# Mutating a nanobody against a Winogradskyella sorting-domain protein

The target was a T9SS type A sorting domain-containing protein from a Winogradskyella species, possibly a single domain of that protein. The site comprised a face of strands, bearing hydrophobic residues, threonines and lysines, and the surrounding loops. All structures and binding outcomes here were predicted computationally, and none was measured.

Target sequence: FEIVFQNNTLSTDDEIIQDNGLSIVELTDGNVQFTIKNSNLTIDTVTIFDLQGRLIYDLDGDNSIEIYNLSNLGTSAYIAKVLLSNGQTVTQKSIKK

Starting nanobody: QVQLVQSGGGLVQAGGSLRLSCAASVRLKIPIFMGWYRQAPGKQRELVADIAGSGTTNYADSGKGRFTISRDNAKNTVYLQMNRLKPEDTAVYYCHAVVLLLGLYEAWGQGTQVTVSS

Backbone model:
Amino acid sequence: FEIVFQNNTLSTDDEIIQDNGLSIVELTDGNVQFTIKNSNLTIDTVTIFDLQGRLIYDLDGDNSIEIYNLSNLGTSAYIAKVLLSNGQTVTQKSIKK
Amino acid sequence: QVQLVQSGGGLVQAGGSLRLSCAASVRLKIPIFMGWYRQAPGKQRELVADIAGSGTTNYADSGKGRFTISRDNAKNTVYLQMNRLKPEDTAVYYCHAVVLLLGLYEAWGQGTQVTVSS
């Protein structure tokens, strides 16, 4: 069913799609584990921003599970943008520490 | 509320160029990300390029070296310059924005067809 996004012009606010199965878990050592639950997908990049959109980390991946040292964020909220092997992205807000 | 209005697109011969534009209307806050995705028939929508408010760019491999994303913060507009187009670039191209309000919200433009004939 094609949609209303014809020519003109409107968009709506939406929530982040959950179906790609991204889990972000801070481990006890301060490292952060990113997991894509669909094992057919891998993480190409993880980009970490502050809440003003300033880049903090630009990280490469190659697997469905990646662990990164993000301890230099301190205690703060951040935005993770994850590019997947199928070209889709998942963006999540998370909290360090 | 975020509204995204796209312009550009169309039919072009292989080797040609197109420029896509997308203007965002956002009160009080500039989108933290703006960018372009595309969807070819029978395929999932995939990233083409995006740009953060800080100016940090990210390009999918398929257009790297041929496509350039840029952003005019005064006009709240993102542009995609596509050069050396190939038939495999044929798709509907969608503008995308992410805004942080209470949570993360995303918005999509209406889509524009890009067709590259051989």

Numbering is sequential along each chain, without an antibody scheme. Each round mutated the nanobody that was best so far, the incumbent, and the variant was compared with it.

## Round 1: Glu106Leu and Ala107Ser

In CDR3, Glu106 grazed target Asp13, Asp14, Glu15 and Ile17, while Ala107 had no consistent contact. Predicted affinity was much lower for the variant. It could not be placed reliably, and the sparse original contacts did not explain the loss.

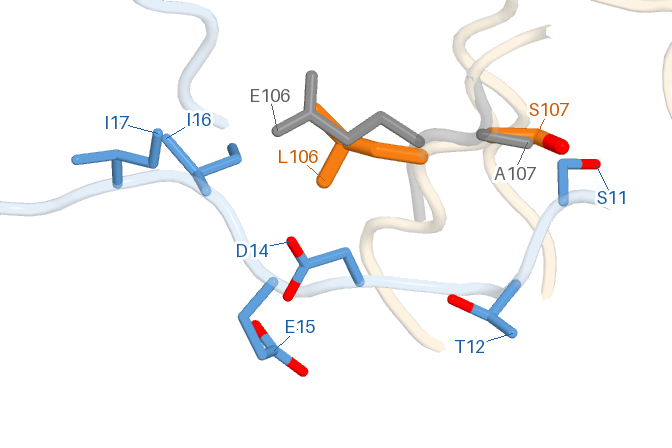
Glu106Leu and Ala107Ser overlaid on the earlier pose near target Asp14, Glu15, Ile16 and Ile17, with old side chains gray, new ones orange and target residues blue. Here and below, any dashes link polar atoms that lie close in one sampled model; the description keeps to bonds found in a majority of the models.

## Round 2: Leu100Asp and Glu106Asp

CDR3 Leu100 rested against target Leu51, and Glu106 skirted the target's acidic loop. This pair was expected to give a weaker binder. No dependable pose emerged, and the two effects could not be separated.

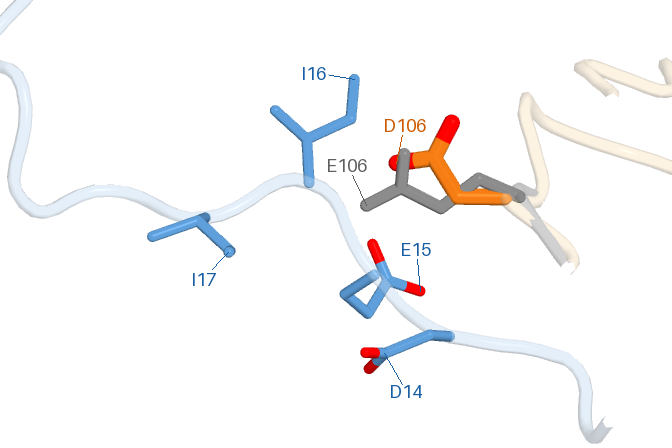
Glu106Asp overlaid on the earlier pose near target Asp14, Glu15, Ile16 and Ile17.

## Round 3: Ala52Ser and Ser54Ala

In CDR2, Ala52 touched target Phe49, while Ser54 met target Arg54 and hydrogen-bonded to the target's Gly53 backbone. Predicted affinity rose, and the variant became the incumbent. In a shifted pose, Ser52 kept the Phe49 contact and took over the hydrogen bond, Ala54 stayed against Arg54, and nanobody Ile32 reached target Gln52. The hydroxyl may have been better placed at position 52.

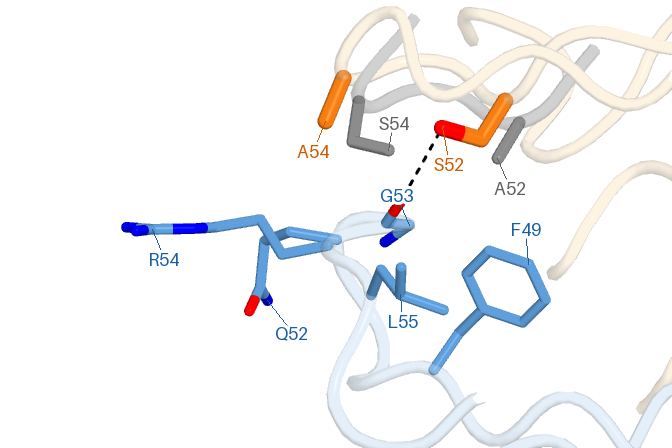
Ala52Ser and Ser54Ala with target Phe49, Gln52, Gly53 and Arg54.

## Round 4: Phe33Tyr and Leu100Ser

CDR1 Phe33 lay against target Phe49, Ile79 and Lys81, and Leu100 against target Leu51. The result was expected to be a far weaker binder. Its placement was uncertain. Burying a tyrosine hydroxyl in a largely nonpolar patch could have been costly, although Ser100 may have contributed.

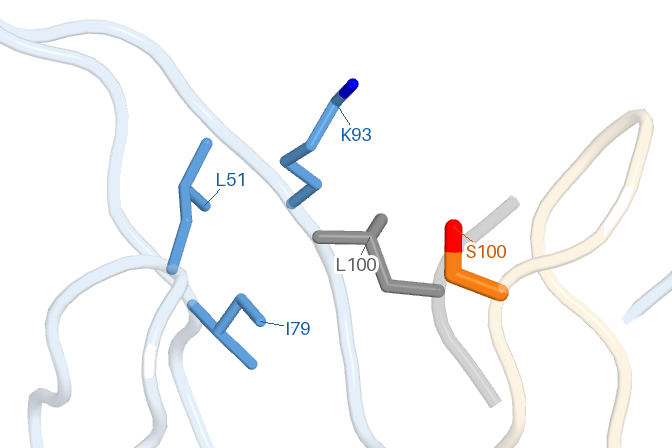
Leu100Ser overlaid on the earlier pose near target Leu51, Ile79 and Lys93.

## Round 5: Ser52Phe and Leu102Ile

Ser52 contacted target Phe49 and bonded to the target's Gly53 backbone, whereas CDR3 Leu102 only brushed target Lys93. Predicted affinity fell sharply. No reliable pose was found. Phenylalanine cannot supply the serine's hydrogen bond and may have been too bulky, but it was not tested alone.

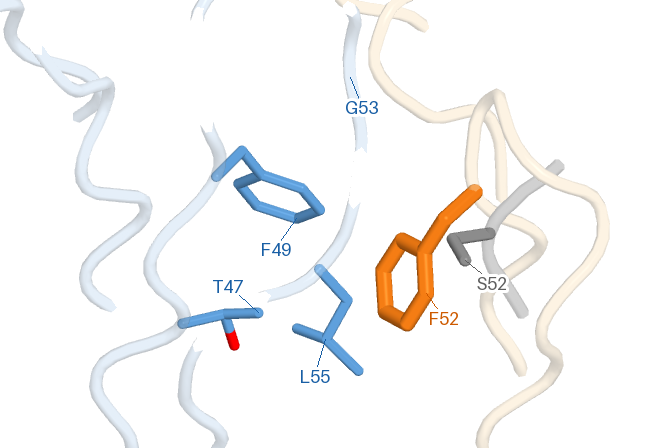
Ser52Phe with target Thr47, Phe49, Gly53 and Leu55.

## Round 6: Thr56Val and Leu100Ile

CDR2 Thr56 sat against target Phe49 and Leu55, and Leu100 against target Leu51. The variant was expected to be a stronger binder and replaced the incumbent. Val56 kept both neighbors, plausibly suiting them better without a hydroxyl, and Ile100 added target Ile79 and Lys93.

The pose shifted, bringing nanobody Ala54 against target Gly53 and into a backbone hydrogen bond with target Gln52. Nanobody Ile32 left target Ile79, and framework Tyr37 and Leu47 lost their hydrogen bonds to target Thr89 and Gly87, respectively.

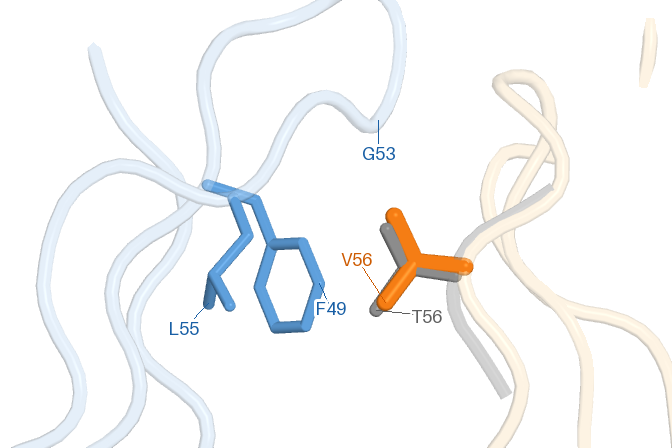
Thr56Val with target Phe49, Gly53 and Leu55.

## Round 7: Ile32Trp and Asp50Tyr

CDR1 Ile32 touched target Gln52 and Gly53, and CDR2 Asp50 formed a salt bridge with target Lys81. Much lower affinity was predicted. The complex was left undefined, perhaps because the large rings crowded the interface or because Lys81 lost its charged partner.

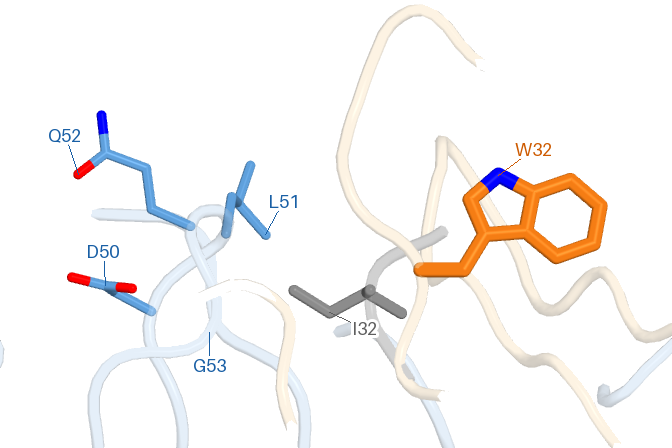
Ile32Trp overlaid on the earlier pose near target Asp50, Leu51, Gln52 and Gly53.

## Round 8: Ile100Asp and Leu102Gly

Ile100 contacted target Leu51, Ile79 and Lys93, and Leu102 grazed that same lysine. Predicted affinity was higher, and both mutations were carried forward. Asp100 formed a salt bridge with Lys93, which also hydrogen-bonded to the Gly102 backbone. The pose shifted, and nanobody Ile32 left target Gln52.

Polar pairing with the lysine apparently outweighed the lost hydrophobic contacts. Asp100 had been part of a loss in round 2, so its value probably depended on the accompanying residues.

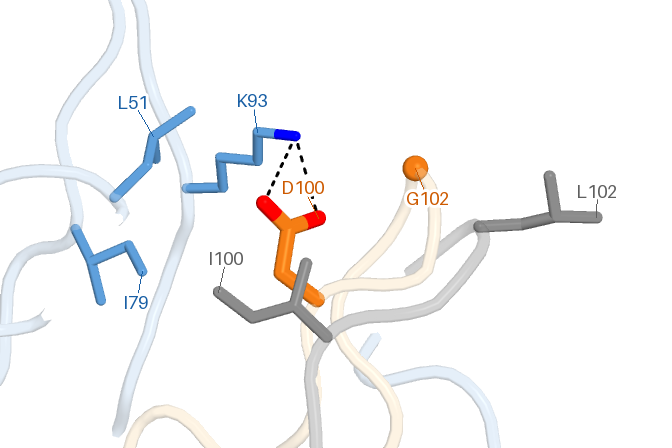
Ile100Asp and Leu102Gly with target Leu51, Ile79 and Lys93.

## Round 9: Ser52Gln and Val56Lys

Ser52 met target Phe49 and Gly53, while Val56 met target Phe49 and Leu55. A much weaker binder was expected from this pair. The nanobody adopted a different pose, with Gln52 bonded to the backbone of target Lys93 and Lys56 lacking a stable partner. Long polar side chains probably fitted poorly around Phe49.

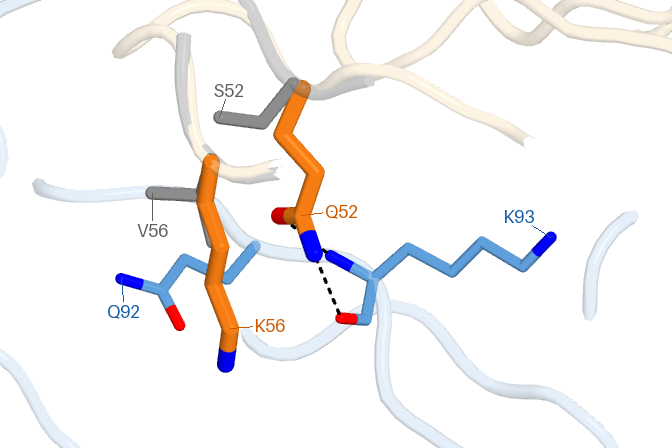
Ser52Gln and Val56Lys near target Gln92 and Lys93, with the old nanobody overlaid on the new pose.

## Round 10: Ala54Gly and Gly102Asp

Ala54 leaned on target Gly53 and Arg54, and the Gly102 backbone bonded to target Lys93. Predicted affinity dropped steeply. In a shifted pose, Gly54 made a backbone hydrogen bond with target Gly53, but Asp102 had no lasting contact and nanobody Val56 lost target Leu55. Glycine at 102 may have permitted a loop shape that aspartate disfavored, although neither mutation was isolated.

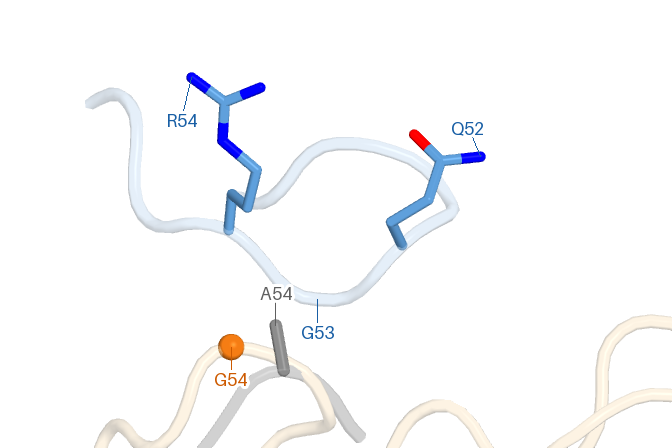
Ala54Gly with target Gln52, Gly53 and Arg54.

## Round 11: Phe33Trp and Tyr105Glu

Phe33 covered target Phe49, Ile79 and Lys81, and CDR3 Tyr105 lay along target Glu15 and Ile16. The variant was expected to be a much weaker binder. It had no trustworthy pose. Tryptophan may have overfilled its site, and glutamate may have been repelled by the acidic loop.

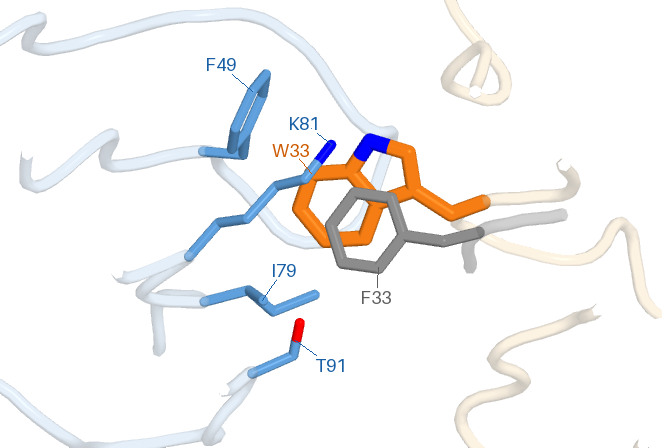
Phe33Trp with target Phe49, Ile79, Lys81 and Thr91.

## Round 12: Tyr105Arg and Ala107Pro

Tyr105 contacted target Glu15 and Ile16, and Ala107 by now touched target Asp14. Predicted affinity was far lower. No placement was credible, despite a positive charge that might have complemented this loop. Loss of the aromatic ring or a backbone constrained by proline could have been responsible.

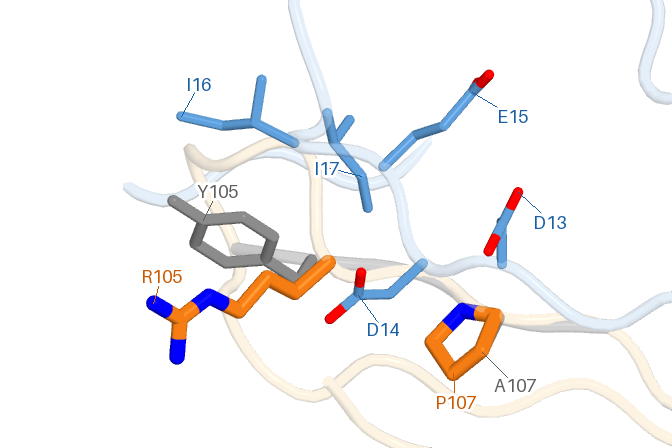
Tyr105Arg and Ala107Pro overlaid on the earlier pose near target Asp14, Glu15 and Ile16.

## Round 13: Leu104Gly and Tyr105Asn

CDR3 Leu104 nestled among target Ile17, Ile79, Thr91, Gln92 and Lys93 and shared a backbone hydrogen bond with Ile17. Tyr105 met target Glu15 and Ile16. Together the mutations greatly lowered predicted affinity. The pose became uncertain, probably because much of CDR3's nonpolar surface had been removed.

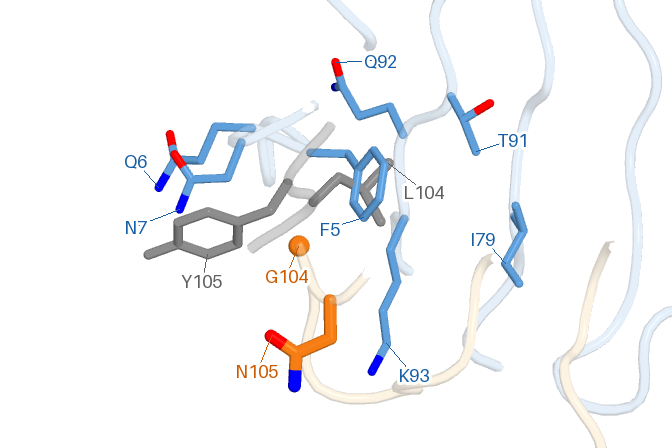
Leu104Gly and Tyr105Asn near target Ile79, Thr91, Gln92 and Lys93.

## Round 14: Tyr105Glu

Tyr105, still against target Glu15 and Ile16, was mutated alone. The variant was expected to be a weaker binder. The pose shifted and Glu105 held no persistent contact, suggesting that the ring's packing mattered. The loss was smaller than in round 11, implying that Trp33 had added a penalty there.

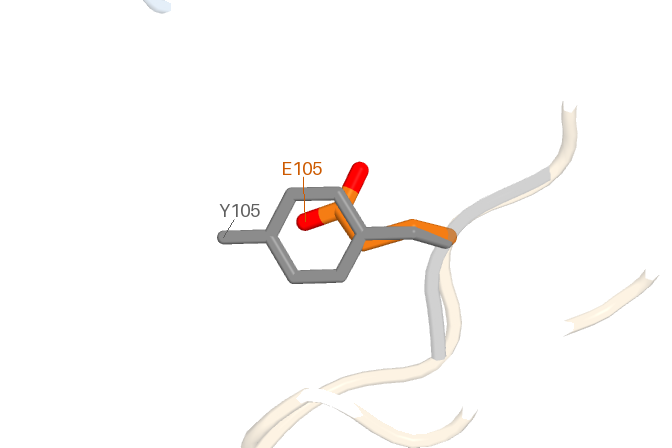
Tyr105Glu, with the old nanobody overlaid on the new pose and no target residue close enough to draw.

## Round 15: Phe33Asp and Glu106Asp

Phe33 rested on target Phe49, Ile79 and Lys81, while Glu106 touched target Ile17 and shared a backbone hydrogen bond with target Glu15. A large fall in affinity was predicted. No reliable complex resulted. Removing the ring from its hydrophobic patch was a plausible cause, although Asp106 had also accompanied the loss in round 2.

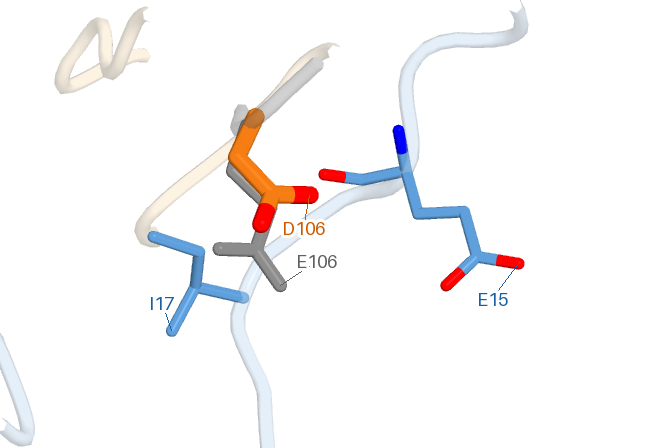
Glu106Asp overlaid on the earlier pose near target Glu15 and Ile17.

## Round 16: Gly53Val

The nanobody's Gly53, in CDR2, lightly touched the target's Gln52 and Gly53. This single mutation raised predicted affinity and was retained. Val53 remained just as peripheral, but the pose shifted. Framework Tyr37 and Gln44 regained hydrogen bonds to target Thr89 and Asn86, respectively, and framework Glu46 met target Gly87. The benefit was probably indirect, perhaps through a stiffer CDR2.

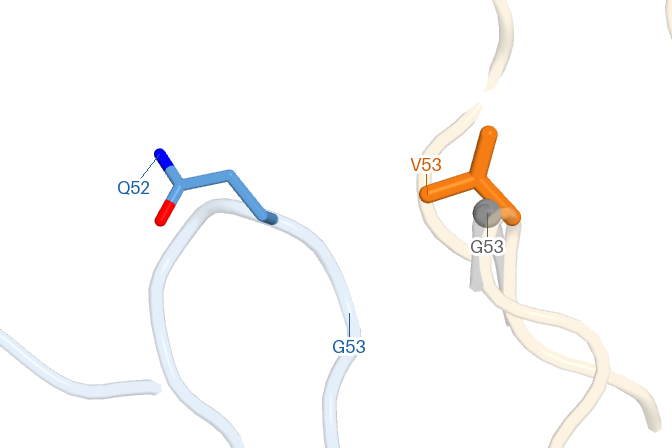
Gly53Val with target Gln52 and Gly53.

## Round 17: Phe33Trp and Leu104Phe

Both original residues contacted target Ile79, with Phe33 also on target Phe49 and Lys81, and Leu104 on target Ile17, Thr91, Gln92 and Lys93. This variant was expected to be a far weaker binder. It could not be positioned with confidence, suggesting little room for extra bulk at one or both sites.

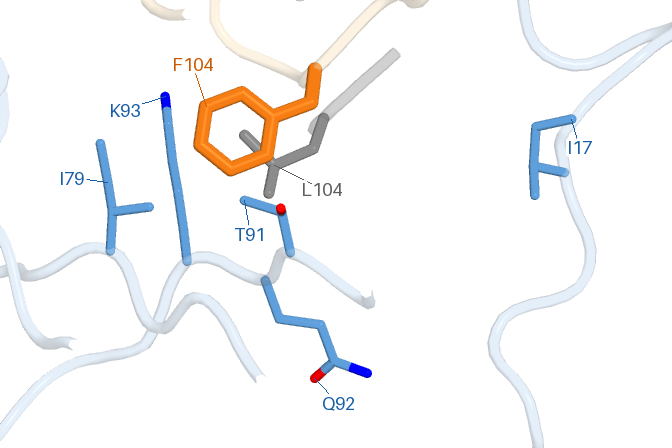
Leu104Phe with target Ile17, Ile79, Thr91, Gln92 and Lys93.

## Round 18: Asn58Thr and Val98Glu

CDR2 Asn58 had no regular target contact, and CDR3 Val98 touched target Ile17. Predicted affinity was higher, making this variant the incumbent. Glu98 kept the Ile17 contact, hydrogen-bonded to target Thr91 and formed a salt bridge with target Lys81, which nanobody Asp50 relinquished. Framework Leu47 regained target Leu83. Thr58 remained unengaged, so Glu98 was the likelier contributor, though it was not tested alone.

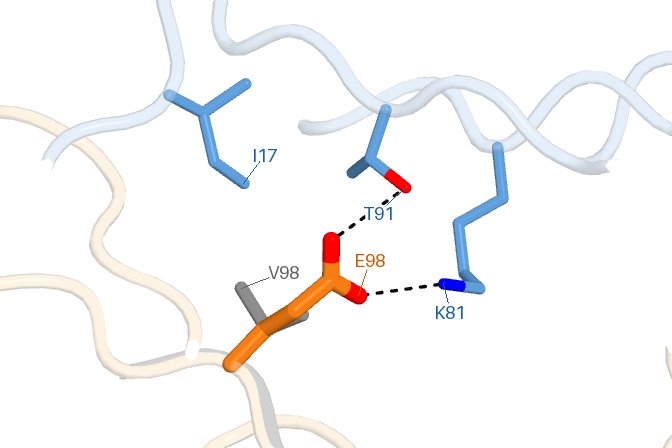
Val98Glu with target Ile17, Lys81 and Thr91.

## Final design

The best design came from round 18 and differed from the start by Ala52Ser, Gly53Val, Ser54Ala, Thr56Val, Asn58Thr, Val98Glu, Leu100Asp and Leu102Gly. Its predicted affinity was much higher than the starting nanobody's, and its interface was modelled with confidence.

Final nanobody: QVQLVQSGGGLVQAGGSLRLSCAASVRLKIPIFMGWYRQAPGKQRELVADISVAGVTTYADSGKGRFTISRDNAKNTVYLQMNRLKPEDTAVYYCHAEVDLGGLYEAWGQGTQVTVSS

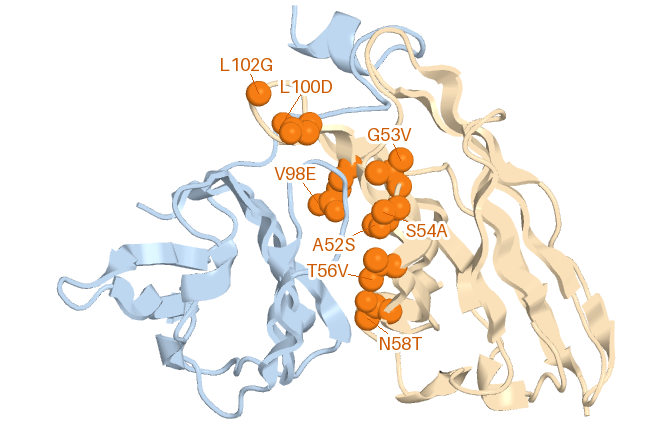
The final complex, with the target pale blue, the nanobody pale orange and side chains that differ from the start as orange spheres.

## What the predictions favored

The predictions favored a closely fitted hydrophobic center, with nanobody Phe33 on target Phe49 and Ile79, Leu104 between target Ile17 and Ile79, and Tyr105 along target Glu15 and Ile16. In CDR2, they favored a small hydrogen-bond donor at 52 for the target's Gly53 backbone, valine at 53, alanine at 54 and a compact nonpolar residue at 56 against target Phe49 and Leu55.

Acidic side chains suited positions that reached a lysine: nanobody Glu98 for target Lys81, and Asp100, accompanied by Gly102, for target Lys93. Backbone hydrogen bonds from nanobody Leu104 and Glu106 held the target's Glu15–Ile17 stretch, while framework Tyr37, Gln44, Glu46 and Leu47 supported the target's Leu83–Thr89 segment.

The predictions disfavored glutamate at nanobody position 105, along with variants that replaced Phe33, Leu104 or Glu106, enlarged Ser52, or put bulky rings at 32 and 50. Apart from the result for Glu105, these cautions came from paired mutations and were less certain for any single position.